The target is a DNA-binding ferritin-like protein of the Dps family. Its site is a mostly helical surface where nonpolar side chains lie among charged ones.

Target sequence: MAAKWIETVTGSLEEKKQYREHKARVKALPTQYRTAVEAIERYLMYFGSITKGDVMVTMLDDLGDLFEQAAADGTPVRDIVGADPVEFVETFLANYSEGQWINKERQRLIRAIDGIADAEM

Starting minibinder, 70 residues: MDVEELIKEGREIARELMKEKGGNFSEAEEAETFLAVEFAVDIFANSDDGDTREIVLEHARRFLKRRLAQ

Co-folded model of the target and the binder:
């Protein structure tokens, strides 16, 4: 049976490899798609403090998949992100709830208010 | 600007910050923090903002402080 530390070290090496492959995928995109991904990544830097490492790499891979598929299909960047790119990115981030402490704080807020409302009854 | 050297400098910043937080980080947590700083350096060093080496590392430090604070 593999030791816990072996699984931990192997997982970290896999994440590093995934990240390096992600960088290569983005560089290979046509210019408009690469520019869009890089802009989104820069915006995500301000939310990176709330994303765990393994979730971060998965999120970046999914972003790369989305834009790589769109490039293959000829889907314009505007059609991917819509009229509000910030809303797109924030909606995108919400999909990674298992690694997101912000969802924990959201639920904490909901429970706190619900507790007050219940006591008022 | 040599991004690989900036990444090495960023890792030193990460070590400094982890030590300030008490230094009780597993090898996996260290590896994740090093990957996060590499991501931050990649983003800021390749920016069109014309940032100096010191500004890029300052951005990476601020990013890491937020990450380690949870």
């Amino acid at each position: 049976m593999a030791a816990k530390w072996i699984e931990t070290v192997t997982g970290s090496l896999e994440e590093k490899k995934q990240y390096r492959e992600h960088k290569a995928r983005v560089k290979a995109l046509p210019t408009q798609y690469r520019t869009a991904v890089e802009a989104i990544e820069r915006y995500l830097m301000y939310f990176g403090s709330i994303t765990k490492g393994d979730v971060m790499v998965t999120m970046l891979d999914d972003l790369g998949d989305l834009f790589e598929q769109a490039a293959a299909d000829g889907t314009p960047v505007r059609d991917i992100v819509g009229a509000d790119p910030v809303e797109f990115v924030e909606t995108f981030l919400a999909n990674y709830s298992e690694g997101q402490w912000i969802n924990k704080e959201r639920q904490r807020l909901i429970r706190a208010i619900d507790g007050i409302a219940d006591a008022e009854m | 600007m040599d991004v690989e050297e900036l990444i090495k400098e960023g890792r030193e910043i990460a070590r400094e910050l982890m030590k300030e937080k008490g230094g009780n980080f597993s090898e996996a947590e260290e590896a994740e923090t090093f990957l996060a700083v590499e991501f931050a350096v990649d983003i800021f060093a390749n920016s069109d903002d014309g940032d100096t080496r010191e500004i890029v590392l300052e951005h990476a430090r601020r990013f890491l402080k937020r990450r380690l604070a949870q």

Binder helix 2 supplies most of the starting interface, laying L35, F39, I43 and F44 across a target patch that includes Y19, M45 and M56. Acidic binder residues pair with target K23 and R42, and helix 3 reaches the target loop around G48 and T51. All structures and effects described here come from comparing computed models, and none is measured.

The first mutant combines F to V at position 44 with F to D at position 63 and is predicted to bind worse than the start. Both original rings rest on target M45, from helices 2 and 3 respectively. The mutant has no reliable pose, so lost nonpolar contact is only a plausible cause, and neither substitution can be singled out.

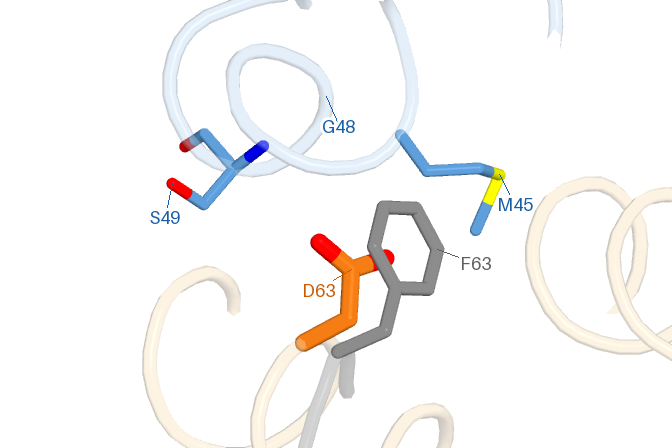
F to D at position 63, overlaid on the earlier pose near target M45, G48 and S49, with the old side chain gray, the new orange and target residues blue. Throughout, dashed lines are the polar contacts of just the one model drawn; a bond that most other predictions lack is treated as absent in the text.

With I to W at position 43, predicted affinity is lower. The helix 2 isoleucine fits against target E41, R42 and M45. Tryptophan may be too bulky for that space, although its placement is uncertain.

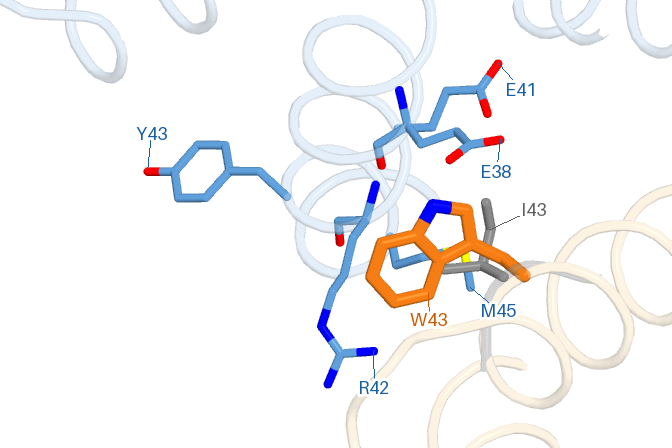
I to W at position 43, overlaid on the earlier pose near target E41, R42 and M45.

D to A at position 49 is predicted to strengthen binding, and this mutant becomes the incumbent, the best design so far and the basis for comparison. The loop residue trades a salt bridge with target R42 for simple packing, while binder E38 gains a salt bridge to target K16. Binder D51 pairs with R42 in this mutant, so a second acid there may be unnecessary.

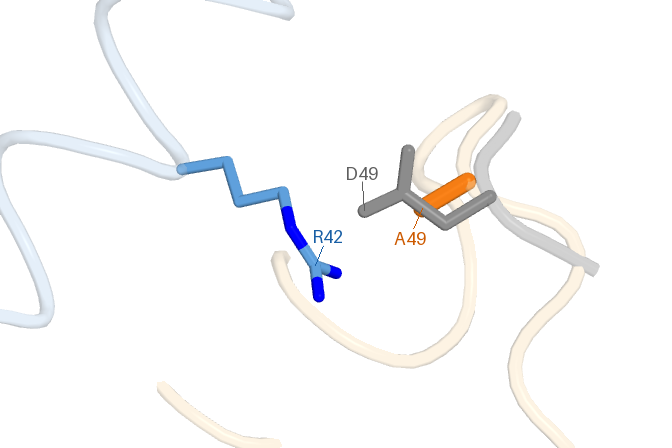
D to A at position 49 beside target R42, with the old binder overlaid on the new pose.

D to W at position 51 together with R to T at position 67 leaves predicted affinity about the same, and the incumbent stays. Tryptophan lies against target R42 in place of the salt bridge, and threonine touches target T51 without arginine's backbone hydrogen bonds. New packing may offset the lost polar contacts.

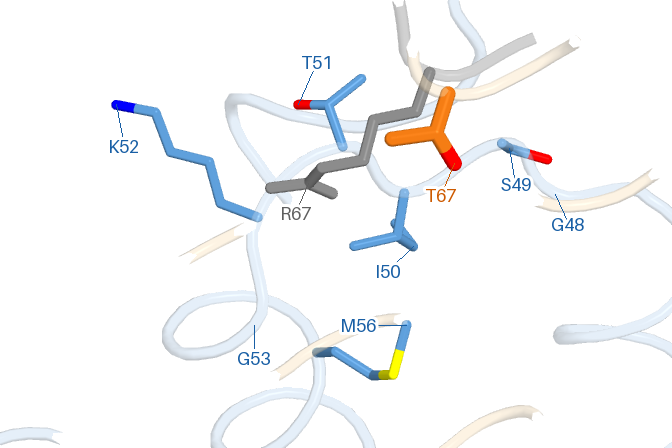
R to T at position 67, near target S49, T51 and K52.

Pairing V to I at position 3 with A to E at position 31 makes no appreciable difference to predicted binding. Position 3, in helix 1, has no lasting target contact in either form. A31 only grazes target T8, whereas glutamate hydrogen-bonds to target S12, perhaps gaining little over its bonds to water.

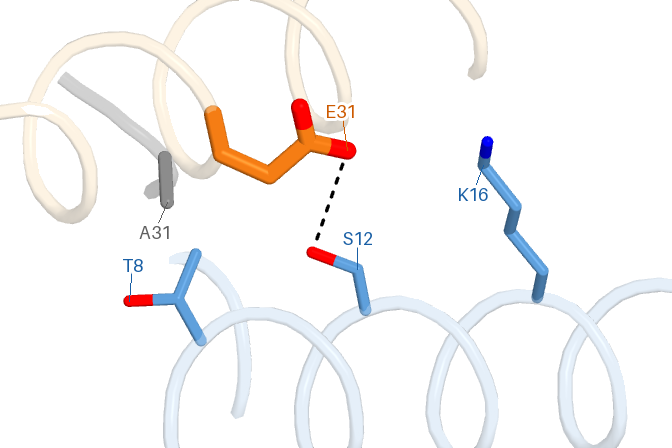
A to E at position 31, near target T8, S12 and K16.

A mutant carrying E to Q at position 27 and L to H at position 35 is predicted to bind far more weakly. In the incumbent's helix 2, E27 forms a salt bridge with target K4, and L35 lies along target E15 and K16. The mutant cannot be placed with confidence, and this comparison alone cannot separate the substitutions.

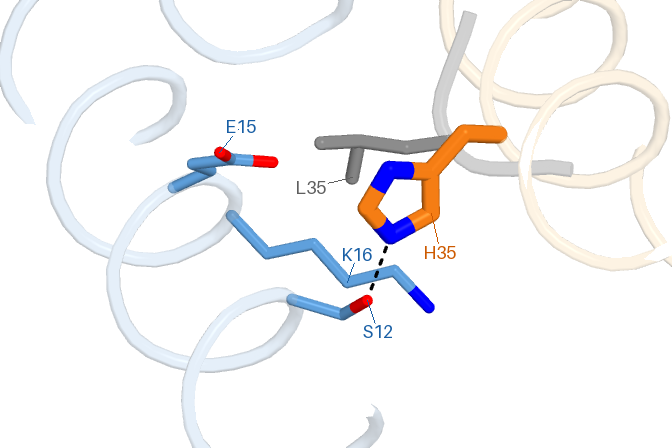
L to H at position 35, near target S12, E15 and K16.

With F to A at position 63 and A to G at position 69, both in helix 3, predicted affinity holds steady. The incumbent's F63 contacts target S49 and M56, while alanine merely brushes target M45. Position 69 makes no persistent contact either way. The ring at 63 thus appears dispensable in this background.

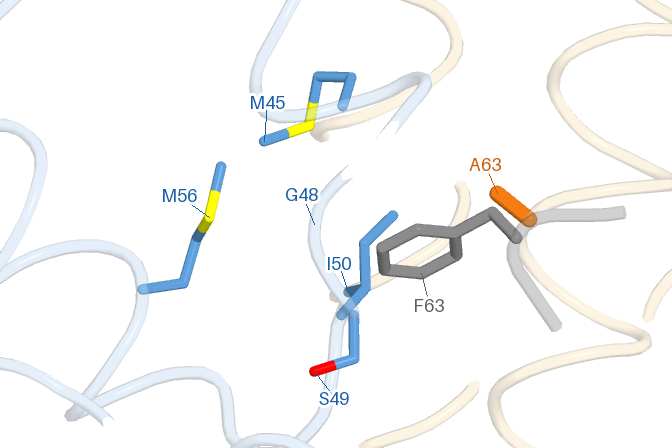
F to A at position 63, near target M45, S49 and M56.

D to E at position 42 is predicted to weaken binding. From helix 2, the aspartate hydrogen-bonds to target Y19 and forms a salt bridge with target K23. Glutamate keeps the charge but adds a methylene, which suggests that reach matters, though no dependable pose confirms it.

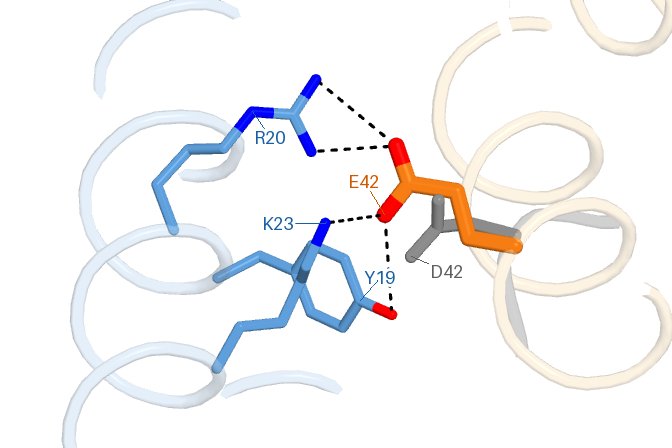
D to E at position 42, near target Y19, R20 and K23.

On its own, L to H at position 35 gives a much lower predicted affinity. This substitution is therefore enough for a large loss without any change at position 27. The mutant's pose is unresolved, but a polar ring probably cannot replace leucine against the aliphatic stems of target E15 and K16.

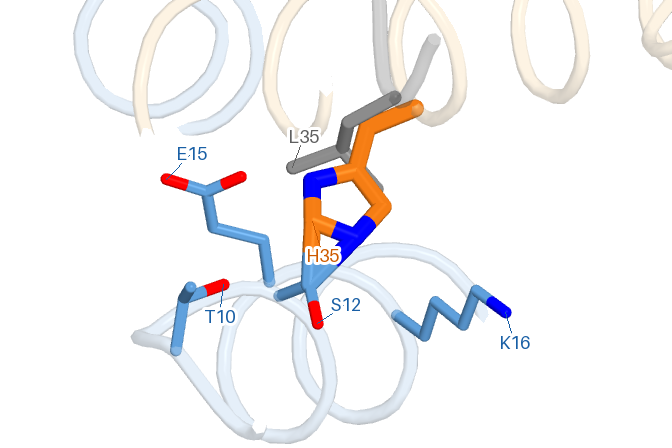
L to H at position 35, near target T10, S12, E15 and K16.

Q to I at position 70 leaves predicted affinity essentially unchanged. The binder's terminal glutamine touches target K104, whereas isoleucine finds no stable partner, so that contact seems to contribute little.

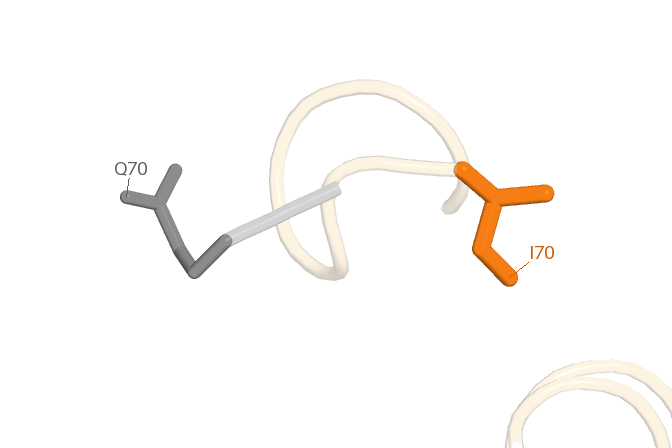
Q to I at position 70, with the old binder overlaid on the new pose and no target residue close enough to draw.

The mutant with L to V at position 35 and A to Q at position 36 is predicted to bind about as well as the incumbent. Valine contacts target S12 instead of E15 and K16, and glutamine settles against target G53 and M56, where alanine only skimmed M56. Position 35 seems to accept a smaller aliphatic residue, although its neighbor may be compensating. Neither substitution is carried forward, so the incumbent still differs from the start only at position 49.

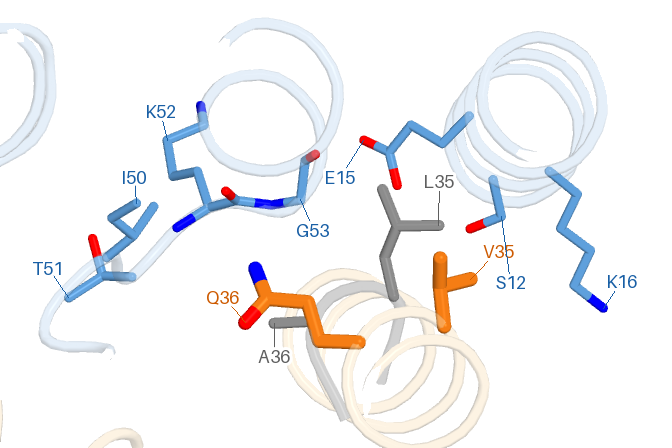
L to V at position 35 and A to Q at position 36, near target S12, E15, K16 and G53.

A mutant combining A to V at position 40 with N to T at position 46 is predicted to bind far more tightly, and both helix 2 substitutions are kept. Valine lightly touches target M56 as well as M45. Threonine hydrogen-bonds to target K23, which asparagine scarcely reached. Either the added nonpolar bulk or the new bond could account for the gain.

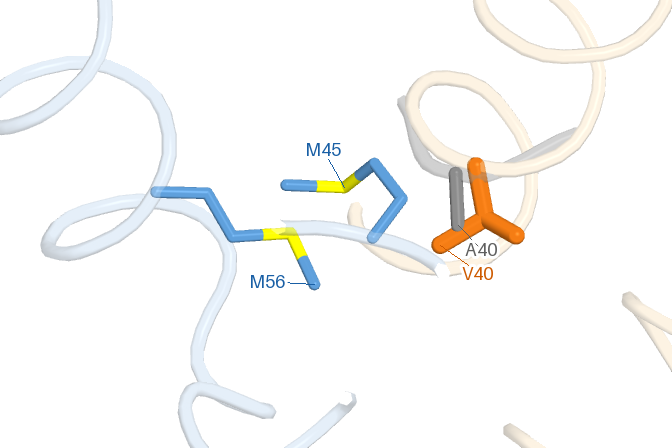
A to V at position 40, near target M45 and M56.

With E to D at position 32 and R to K at position 67, predicted affinity is higher, and this mutant becomes the incumbent. Binder E32 has no consistent contact in the previous incumbent, while the shorter aspartate hydrogen-bonds to the backbone of target G53 despite the nearby charge of target D54. Lysine preserves arginine's contacts with target T51. The new bond is a possible cause, but neither substitution is tested alone.

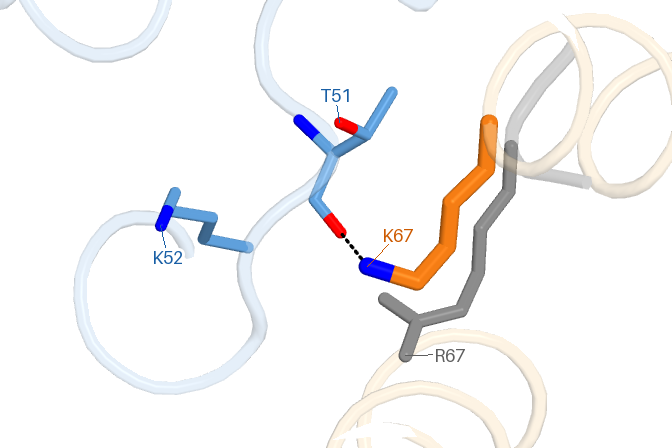
R to K at position 67, near target T51 and K52.

A to R at position 31 plus R to Y at position 66 has little effect on predicted binding. Position 31 shifts its contact from target T8 to G11. In helix 3, tyrosine exchanges a backbone hydrogen bond to target F47 for one to target W101 and covers more of the target loop, with no evident net benefit.

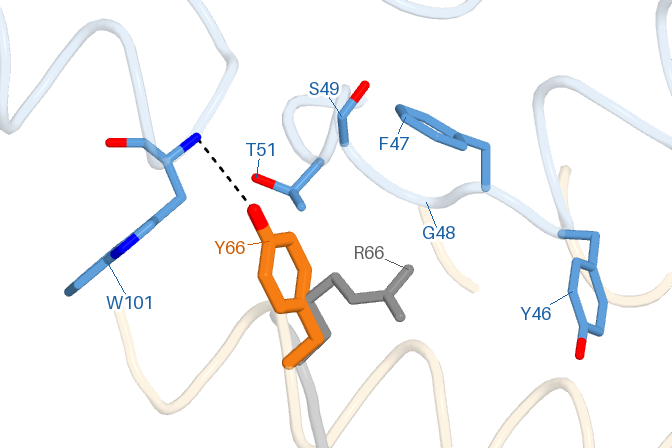
R to Y at position 66, near target F47, G48, T51 and W101.

With E to Y at position 38 and R to I at position 66, predicted affinity is similar to the incumbent's. Tyrosine gives up the salt bridge to target K16 but lies against K16 and Y19, and isoleucine leaves target F47 and G48 for W101. Added packing may balance the polar losses.

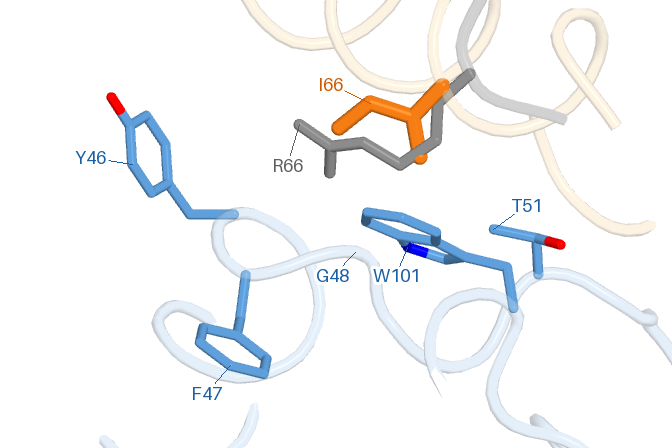
R to I at position 66, near target F47, G48 and W101.

The mutant with D to L at position 42 is predicted to bind worse. Leucine still contacts target Y19 but loses both the hydrogen bond to it and the salt bridge to target K23. Together with the glutamate result, this suggests that the position needs both aspartate's carboxylate and its short reach.

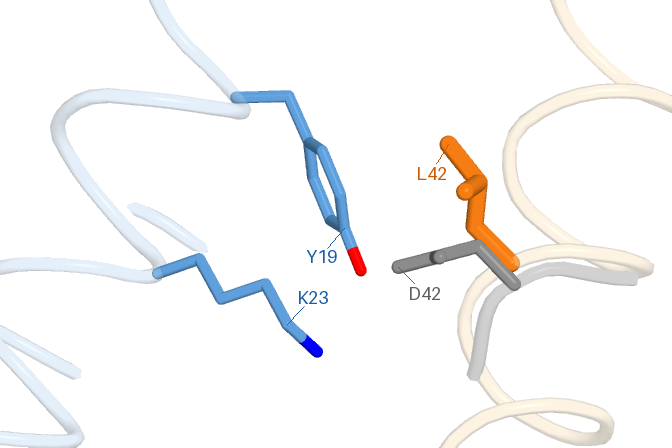
D to L at position 42, near target Y19 and K23.

T to D at position 46 with F to Q at position 63 is predicted to weaken binding greatly. Aspartate replaces threonine's hydrogen bond with salt bridges to target K23 and K27, but approaches the like charge of target E38. Glutamine trades packing on target T51 and M56 for backbone hydrogen bonds to target M45 and G48. Repulsion or the cost of burying polar groups may outweigh the new bonds.

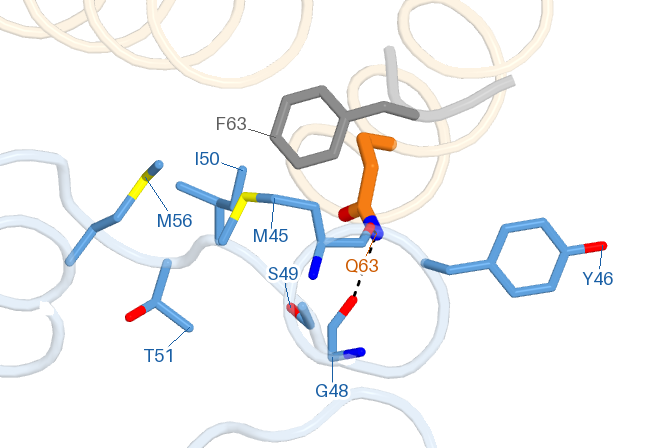
F to Q at position 63, near target M45, G48, T51 and M56.

The best design overall is predicted to bind far better than the start. It carries E to D at position 32, A to V at position 40, N to T at position 46, D to A at position 49 and R to K at position 67.

Final sequence: MDVEELIKEGREIARELMKEKGGNFSEAEEADTFLAVEFVVDIFATSDAGDTREIVLEHARRFLKRKLAQ

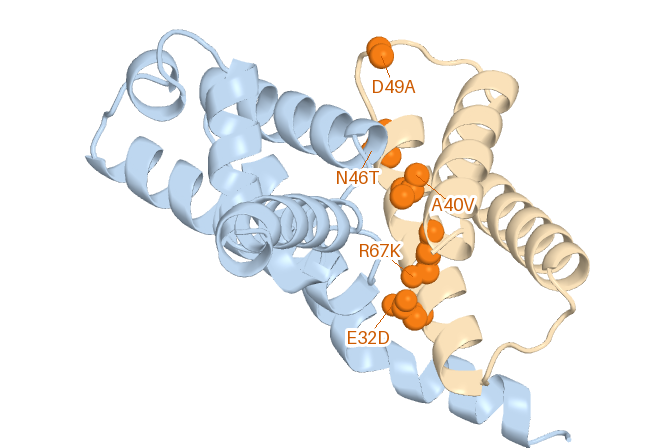
The final complex, with the target pale blue, the binder pale orange and side chains that differ from the start as orange spheres.

The predictions favor a binder whose helix 2 presents a nonpolar face, built from L35, F39, I43 and F44, to the target surface around E15, Y19, M45 and M56. Short polar side chains border that face: D42 for target Y19 and K23, T46 for target K23, and D32 for the backbone of target G53. T46 is supported only jointly with V40, and D32 only jointly with K67. Alanine is preferred to aspartate at binder position 49, while positions 31, 66 and 70 appear tolerant. The predictions argue against histidine at 35, tryptophan at 43, and glutamate or leucine at 42, and against the combinations of V44 with D63 and D46 with Q63.